Side-chain swaps in a minibinder against a GFA family protein

A loop tryptophan stood out in the binding site of the target, a GFA family protein from Pseudomonas gingeri, alongside aliphatic strand residues and a helix bearing a proline and a tyrosine. The binder was a 68-residue design with three helices. All structures and binding effects described here were computed, and none was measured in a laboratory.

Target sequence: MTHSITTTGSCRCGGVAFELRAQPIITSACHCTGCQKMAASAFSLTALMLAEHFVITRGVPVTGGLRGATQHLFCPDCLTWICTRPEGNDAVIGVRSALLENPENFRPFMETWTSEKLSWAVTGAAHSFERFPEPHEYAALAEKYRQR

Starting binder sequence: GEAMSEEEIERKIEQAIRDAEARGKSDREILIILAMMLMGAEEGDDPEAERARRVIRRLLARFRARNQ

Structure prediction before any mutation:
């Protein structure tokens, strides 16, 4: 079963717009306190993408958020958190899935850092981790997501 | 105890890479798996997450160098 091949998204003000040109590798929610603060929410929501499938179509996002080698990109005007590029790997990008059209199609498949979860926050994710998956689990999670 | 040393973390990740190679995963697919691990560990502040990030970055660098 597949989602739309092309999905659009934007920041709150519309000044930065983008497209996903394939299905995500996986979708996730992170409950860590850093994500709670960064998102001003109970958890962050991510669609993990191959970088080649994520395209900015309007505007120029800027770096912000937590200082470090990992880049968090924001709309320069409305400050919506758009995506994150991990340090040391430019093959993938974590996109805020709530910014996508029809975000119901991008429910979190897994959730991480439930050890820091607000007790009333429920995601419905099929796979839950107190911190993050064991190394051997990642390939299987991606495969299960693909075949969902 | 429950906290893993960097050496233990590295051993587990190296085994996961070897298992993926044995299943026929390409070098690009393995880089994606390592990138997933890094994203999963990136968001926490505890010392084990920090150790995991250091190990994963080191393994990514080695894996890229091997593919040059």
């Amino acid at each position: 079963m597949t989602h739309s091949i092309t999905t659009t998204g934007s920041c709150r003000c519309g000044g930065v717009a983008f497209e996903l040109r394939a299905q995500p590798i996986i979708t996730s929610a992170c409950h860590c306190t850093g994500c709670q603060k960064m998102a001003a929410s109970a958890f962050s929501l991510t669609a993990l993408m191959l970088a080649e499938h994520f395209v900015i179509t309007r505007g120029v996002p800027v770096t912000g958020g937590l200082r470090g080698a990992t880049q968090h990109l924001f709309c320069p005007d409305c400050l919506t958190w758009i995506c994150t590029r991990p340090e040391g790997n430019d093959a993938v990008i974590g996109v805020r899935s709530a910014l996508l059209e029809n975000p119901e199609n991008f429910r979190p498949f897994m959730e991480t850092w439930t050890s820091e979860k607000l007790s009333w926050a429920v995601t419905g994710a099929a796979h839950s981790f107190e911190r993050f998956p064991e190394p051997h689990e990642y390939a299987a999670l991606a495969e299960k997501y693909r075949q969902r | 105890g429950e906290a893993m040393s960097e050496e233990e973390i590295e051993r587990k990740i190296e085994q996961a890479i070897r298992d993926a190679e044995a299943r026929g995963k390409s070098d690009r697919e393995i880089l994606i798996i390592l990138a997933m691990m890094l994203m999963g560990a990136e968001e926490g502040d505890d010392p084990e997450a920090e150790r995991a990030r250091r190990v994963i970055r080191r393994l990514l660098a080695r894996f890229r160098a091997r593919n040059q």

Each variant was made from, and compared with, the best design so far, called the reference. Swaps always refer to binder residues.

Variant 1 combined M37->L and L38->V in helix 2, where M37 had rested on target P135 and Y138, and L38 on target P86. It was predicted to bind far worse. The new residues kept the same partners, so the contacts offered no clear explanation, although branched, shorter side chains may have fitted less closely.

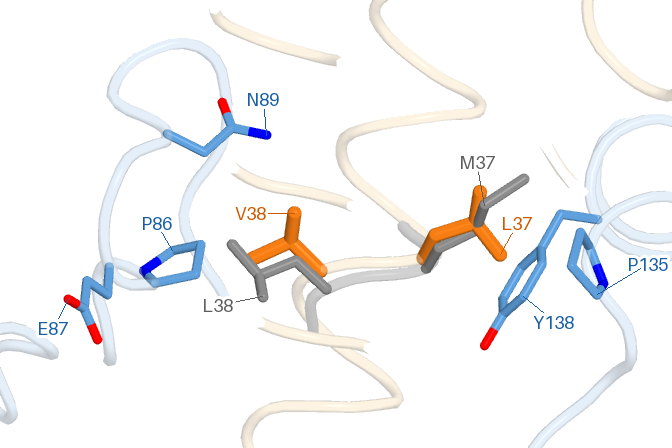
M37->L and L38->V near target P86, P135 and Y138, with old side chains in gray, new ones in orange and target residues in blue. Each close-up shows one of several predicted models, with close polar atoms joined by dashes; some don't hold up in repeat predictions, and the text doesn't count them.

Variant 2 carried G40->T alone, at a helix 2 glycine that only grazed target W113, F132 and Y138. Predicted binding improved, and this variant became the reference. The threonine hydrogen-bonded to target Y138, although binder M39 lost touch with target P86. A small hydroxyl-bearing side chain probably used space that glycine had left empty.

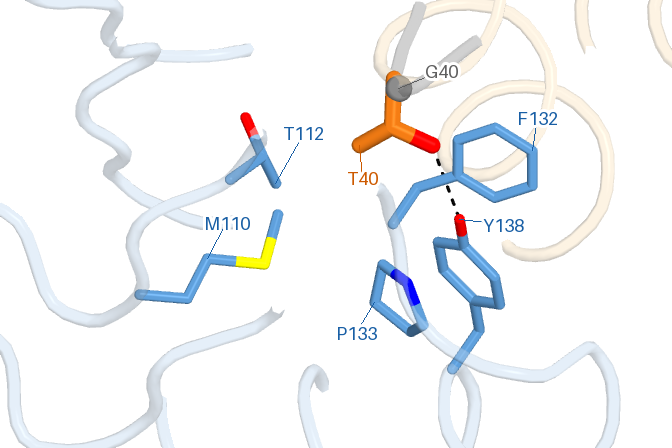
G40->T with target T112, F132, P133 and Y138.

Variant 3 paired M36->Y with E48->W. M36 had lain against target I25, I26, L48, Y138 and A142, while E48 in helix 3 formed a salt bridge with target R131. The pair was predicted to bind worse. The tyrosine reached target M110 but left I25 and A142, and the tryptophan met R131 without a charge to offer. Either change could have been responsible.

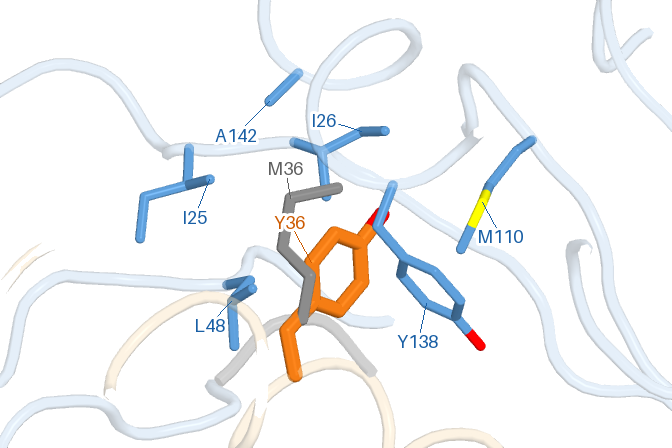
M36->Y with target I25, I26, L48, M110, Y138 and A142.

Variant 4 introduced A16->E, I33->A, E43->A and D46->N. The original residues had contacted, respectively, target P135, A139, the cysteines C30 and C35, and W113 together with R131. Binding was predicted to be far worse. The glutamate added target H136, but the alanines gave up A139 and C35, and the neutral asparagine lost the salt bridge to R131. These losses may have compounded.

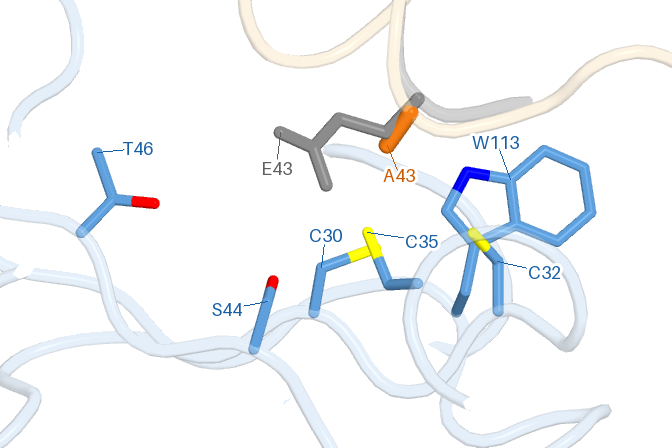
E43->A with target C30, C32, C35 and W113.

In variant 5, A16->S altered a helix 1 contact with target P135, and R57->H replaced a helix 3 arginine that had a salt bridge and a backbone hydrogen bond to target E87. The prediction was for worse binding. Histidine kept the hydrogen bond but not the salt bridge, and serine still touched P135. The lost charge or a hydroxyl beside the nonpolar proline ring might have mattered.

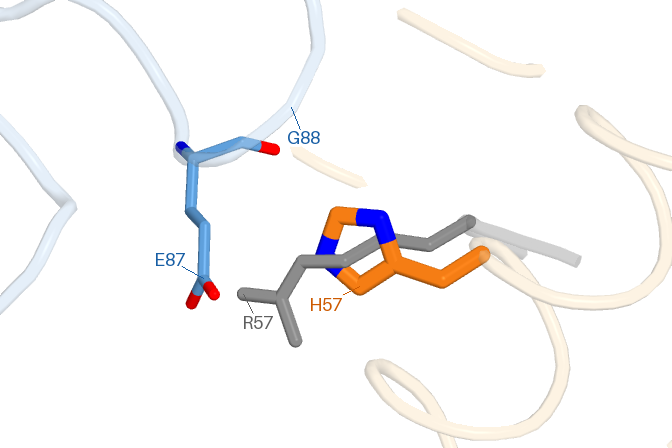
R57->H with target E87 and G88.

Variant 6 joined G44->K, in the loop after helix 2, with A49->P in helix 3. Both original residues had brushed target W113, and A49 also lay near target R131 and F132. This variant was predicted to bind far worse. The lysine leaned on W113 and paired with target E116, but binder D46 lost its salt bridge to R131. Removing a flexible glycine and placing proline in a helix plausibly strained the backbone.

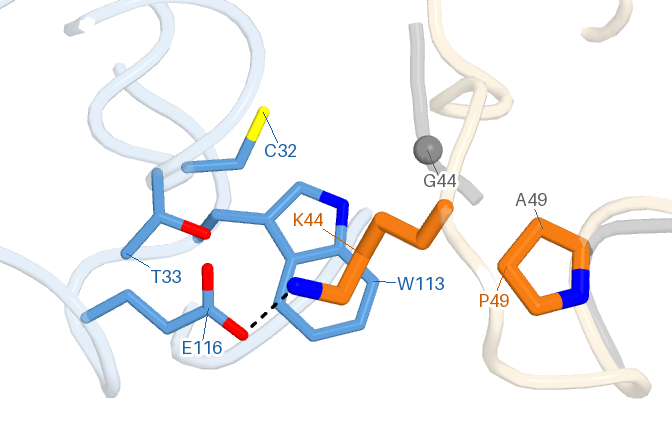
G44->K and A49->P near target W113 and E116, with the old binder superimposed on the new pose.

Variant 7 changed that lightly contacting alanine alone, with A49->Y. It was predicted to bind worse. The tyrosine hydrogen-bonded to target W113 and pressed against W113 and F132, while binder E48 lost its packing against target R131. The added contacts may have come at the price of crowding.

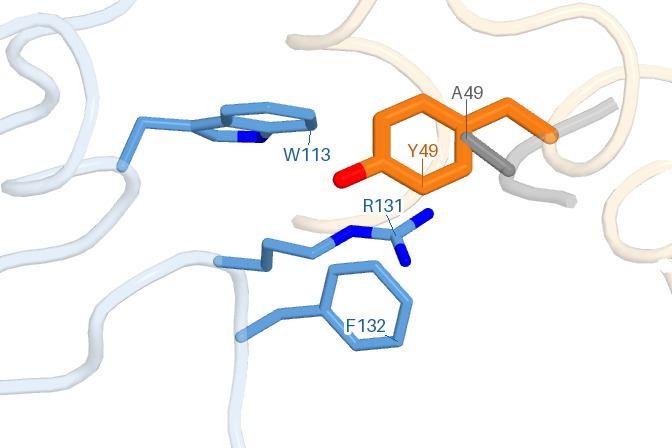
A49->Y with target W113, R131 and F132.

Variant 8 made the single swap M36->L, at the methionine spanning the target's nonpolar patch from I25 to A142. Predicted binding worsened. Leucine retained target I26, L48 and Y138 but reached neither I25 nor A142, suggesting that it was too short to fill the patch.

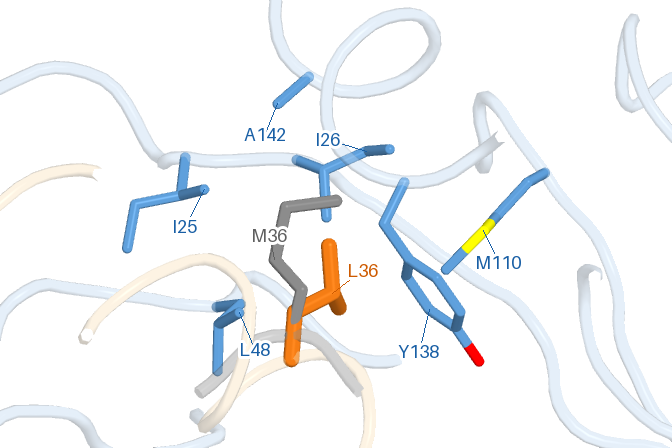
M36->L with target I25, I26, L48, Y138 and A142.

Variant 9 combined I13->Q, at a helix 1 contact with target P135, and K25->E, at a loop lysine close to the like-charged target R146. The result was a prediction of worse binding. Glutamate removed that repulsion but only skimmed target A139, and glutamine stayed on P135. A polar amide may have suited the proline less well than isoleucine.

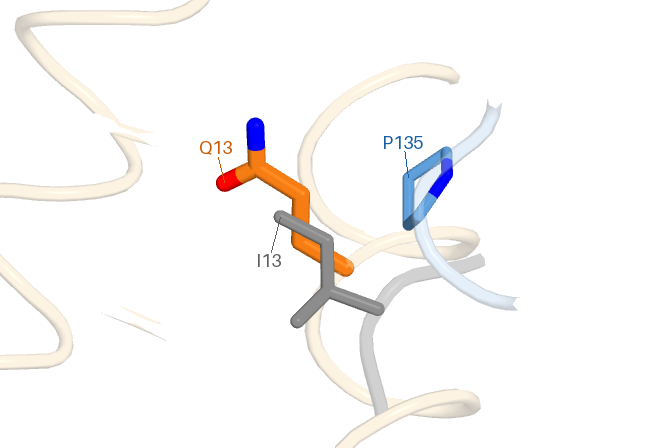
I13->Q with target P135.

Variant 10 carried R28->H, M37->A, E43->Q and R64->Y. The arginines had formed salt bridges with target E52 and D90, respectively, M37 had covered target P135 and Y138, and E43 had touched target C30 and C35. It was predicted to bind far worse. Glutamine kept both cysteines, histidine met target L50 and tyrosine hydrogen-bonded to target N89. Both salt bridges disappeared, however, and alanine no longer reached P135, which together probably outweighed the gains.

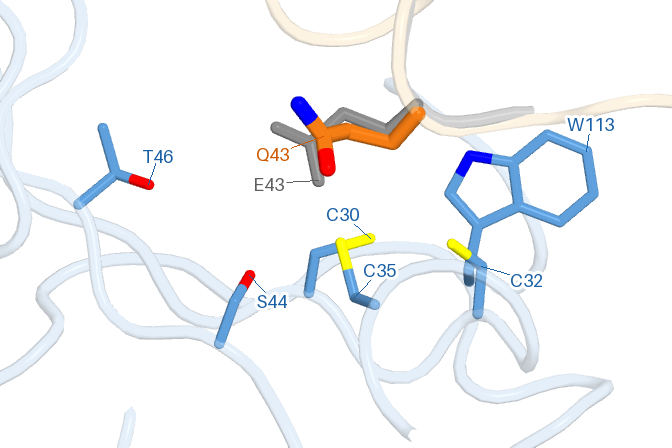
E43->Q with target C30, C32 and C35.

Variant 11 paired M39->D, at a helix 2 contact with target L48, and A52->F, at a helix 3 position without a stable partner. It was predicted to bind better and became the reference. The phenylalanine settled against target F132 and P135, while the aspartate remained on L48. New aromatic packing was the likelier source of the gain, but the swaps were not separated.

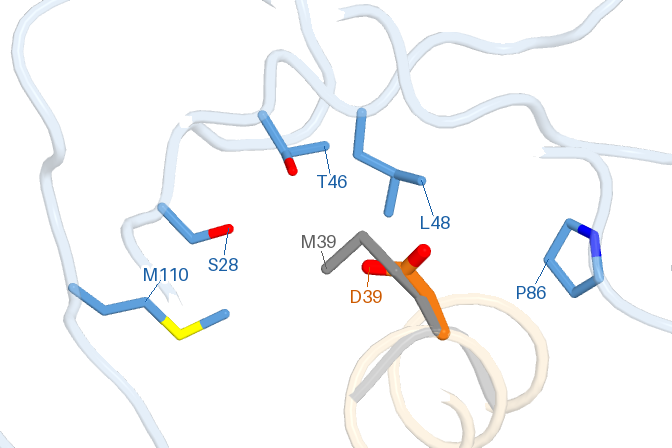
M39->D with target S28, T46, L48, P86 and M110.

Variant 12 introduced A41->V, E43->Q, R57->L and R62->E. A41 had grazed target F132, E43 had touched target C30 and C35, R57 had been paired with target E87, and R62 had no lasting contact. Predicted binding improved, and all four swaps entered the reference. Valine packed against F132, glutamine kept only C30, and E62 stayed clear of the target. Leucine rested on E87, whose salt bridge passed to binder R53. Fuller coverage of F132 with the charge pairing preserved may explain the gain.

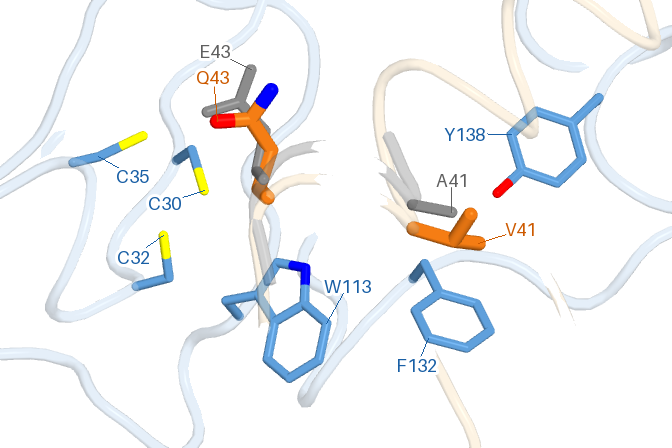
E43->Q and A41->V with target C30, C35, W113 and F132.

Variant 13 carried only A49->L, at an alanine that by then sat against target W113. Worse binding was predicted. Leucine added target F132, but binder D46 slipped off W113, Q43 left target C30, and E42 lost a hydrogen bond to target T70. As with tyrosine, a larger side chain here seemed to displace its neighbours.

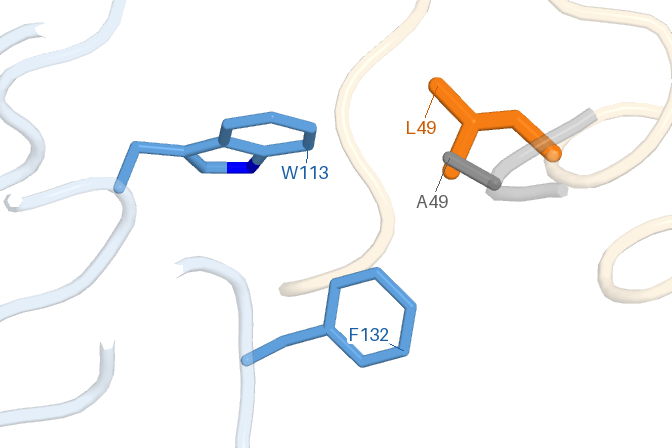
A49->L with target W113 and F132.

In variant 14, M36->F replaced the methionine on target I25, I26, Y138 and A142, and E48->Q altered a salt-bridge partner of target R131. It was predicted to bind about as well as the reference, which was retained. Phenylalanine exchanged I25 and A142 for target L48 and M110, and glutamine touched R131 without the bridge. A large nonpolar ring may have filled the patch adequately, though the two effects could have cancelled.

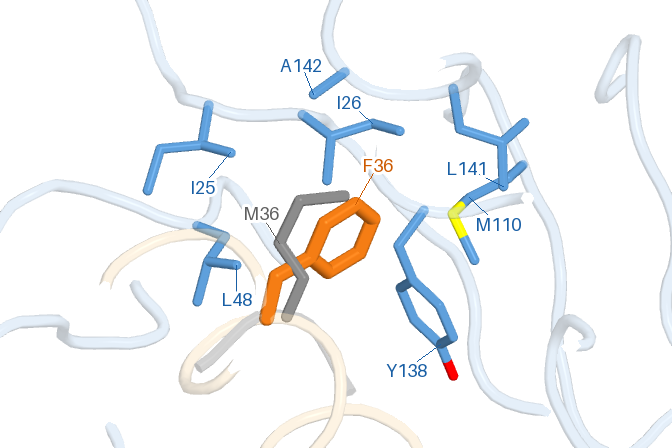
M36->F with target I25, I26, L48, M110, Y138 and A142.

Variant 15 combined L31->S, T40->N, L57->F and L60->T. L31 had grazed target N89, L60 had rested on it, and L57 lay on target E87. T40 had packed against target T112, P133 and Y138, hydrogen-bonding to Y138 and, through a backbone bond, to W113. The variant was predicted to bind worse. Asparagine kept the hydrogen bonds but lost T112 and P133, and positions 31 and 60 withdrew from N89. Phenylalanine's added contact with target G88 apparently did not offset the thinner packing.

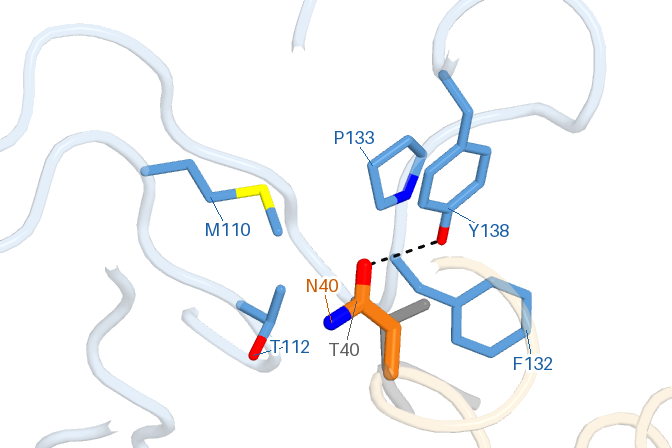
T40->N with target T112, F132, P133 and Y138.

Variant 16 carried R28->E, I32->V, D45->E and F52->E. R28 had been paired with target E52, I32 had touched target I25 and L50, loop residue D45 had brushed target W113, and F52 had lain on target F132. Predicted binding was worse. Valine lost L50, and E45 merely skimmed target L66. The likelier costs were the new E28 facing a like charge and a carboxylate replacing the ring against F132.

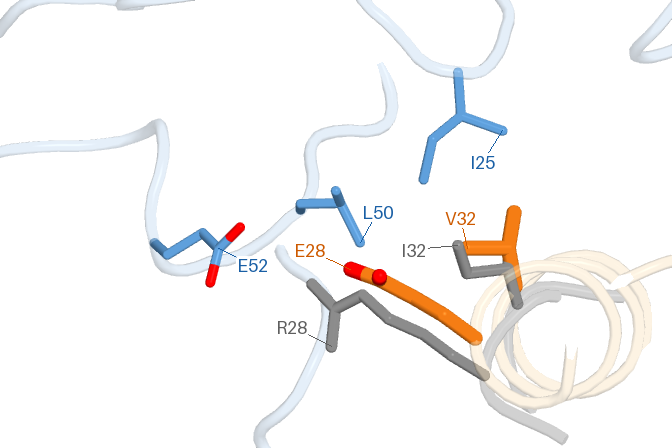
I32->V and R28->E with target I25, L50 and E52.

Variant 17 paired A16->L, beside target P135, with R64->Y, at a helix 3 arginine that hydrogen-bonded to the target G88 backbone and formed a salt bridge with D90. It was predicted to bind worse. Leucine added target H136, and tyrosine lay along target N89, D90 and A91 without either polar link. Binder I13 also left P135, so crowding in helix 1 may have contributed.

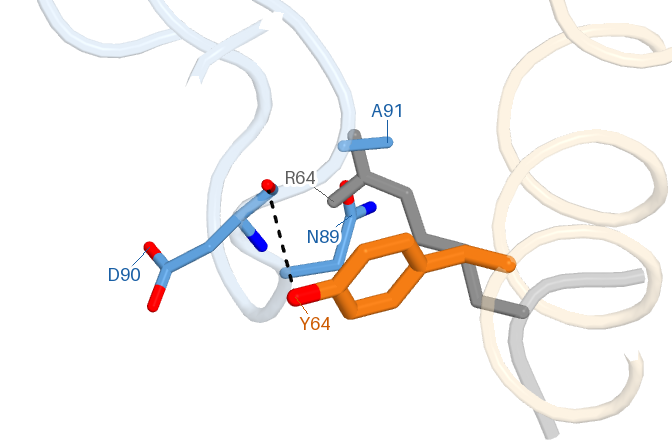
R64->Y with target N89, D90 and A91, with the old binder superimposed on the new pose.

Variant 18 isolated I32->V, at the helix 2 contact with target I25 and L50. Predicted binding was essentially unchanged, and the reference stood. Valine kept only I25, suggesting that the L50 contact mattered little and that the other swaps accounted for the decline in variant 16.

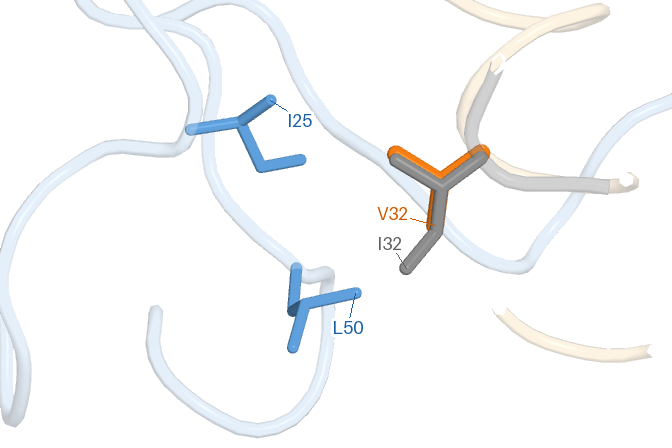
I32->V with target I25 and L50.

The best design overall was variant 12, which carried M39->D, G40->T, A41->V, E43->Q, A52->F, R57->L and R62->E. It was predicted to bind far better than the starting design, with a confidently modelled interface.

Final binder sequence: GEAMSEEEIERKIEQAIRDAEARGKSDREILIILAMMLDTVEQGDDPEAERFRRVILRLLAEFRARNQ

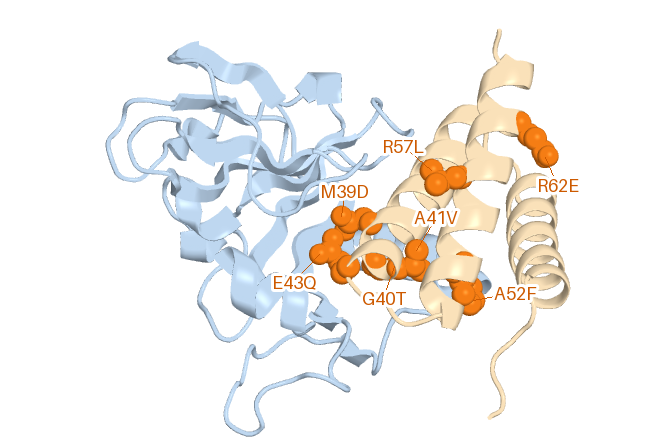
The final complex, with the target in pale blue, the binder in pale orange and side chains that differ from the start as orange spheres.

The predictions favored an interface centred on helix 2. Threonine at binder position 40, the only gain traced to a single swap, offered both a hydroxyl and packing to target Y138. Position 36 suited methionine, or possibly phenylalanine, over leucine on the target's nonpolar patch, while position 32 accepted isoleucine or valine. Evidence from combined swaps supported methionine at 37 against target P135 and Y138, valine at 41 and phenylalanine at 52 against target F132, and I13 and a small A16 beside target P135.

Around this core, the favored designs kept binder R28, R53 and R64 opposite target E52, E87 and D90, and binder D46 opposite target R131. The predictions argued against enlarging binder A49 beside target W113, even when that added contacts, and, less directly, against disturbing the backbone at 44 and 49, placing like charges together, or trading nonpolar packing for polar side chains.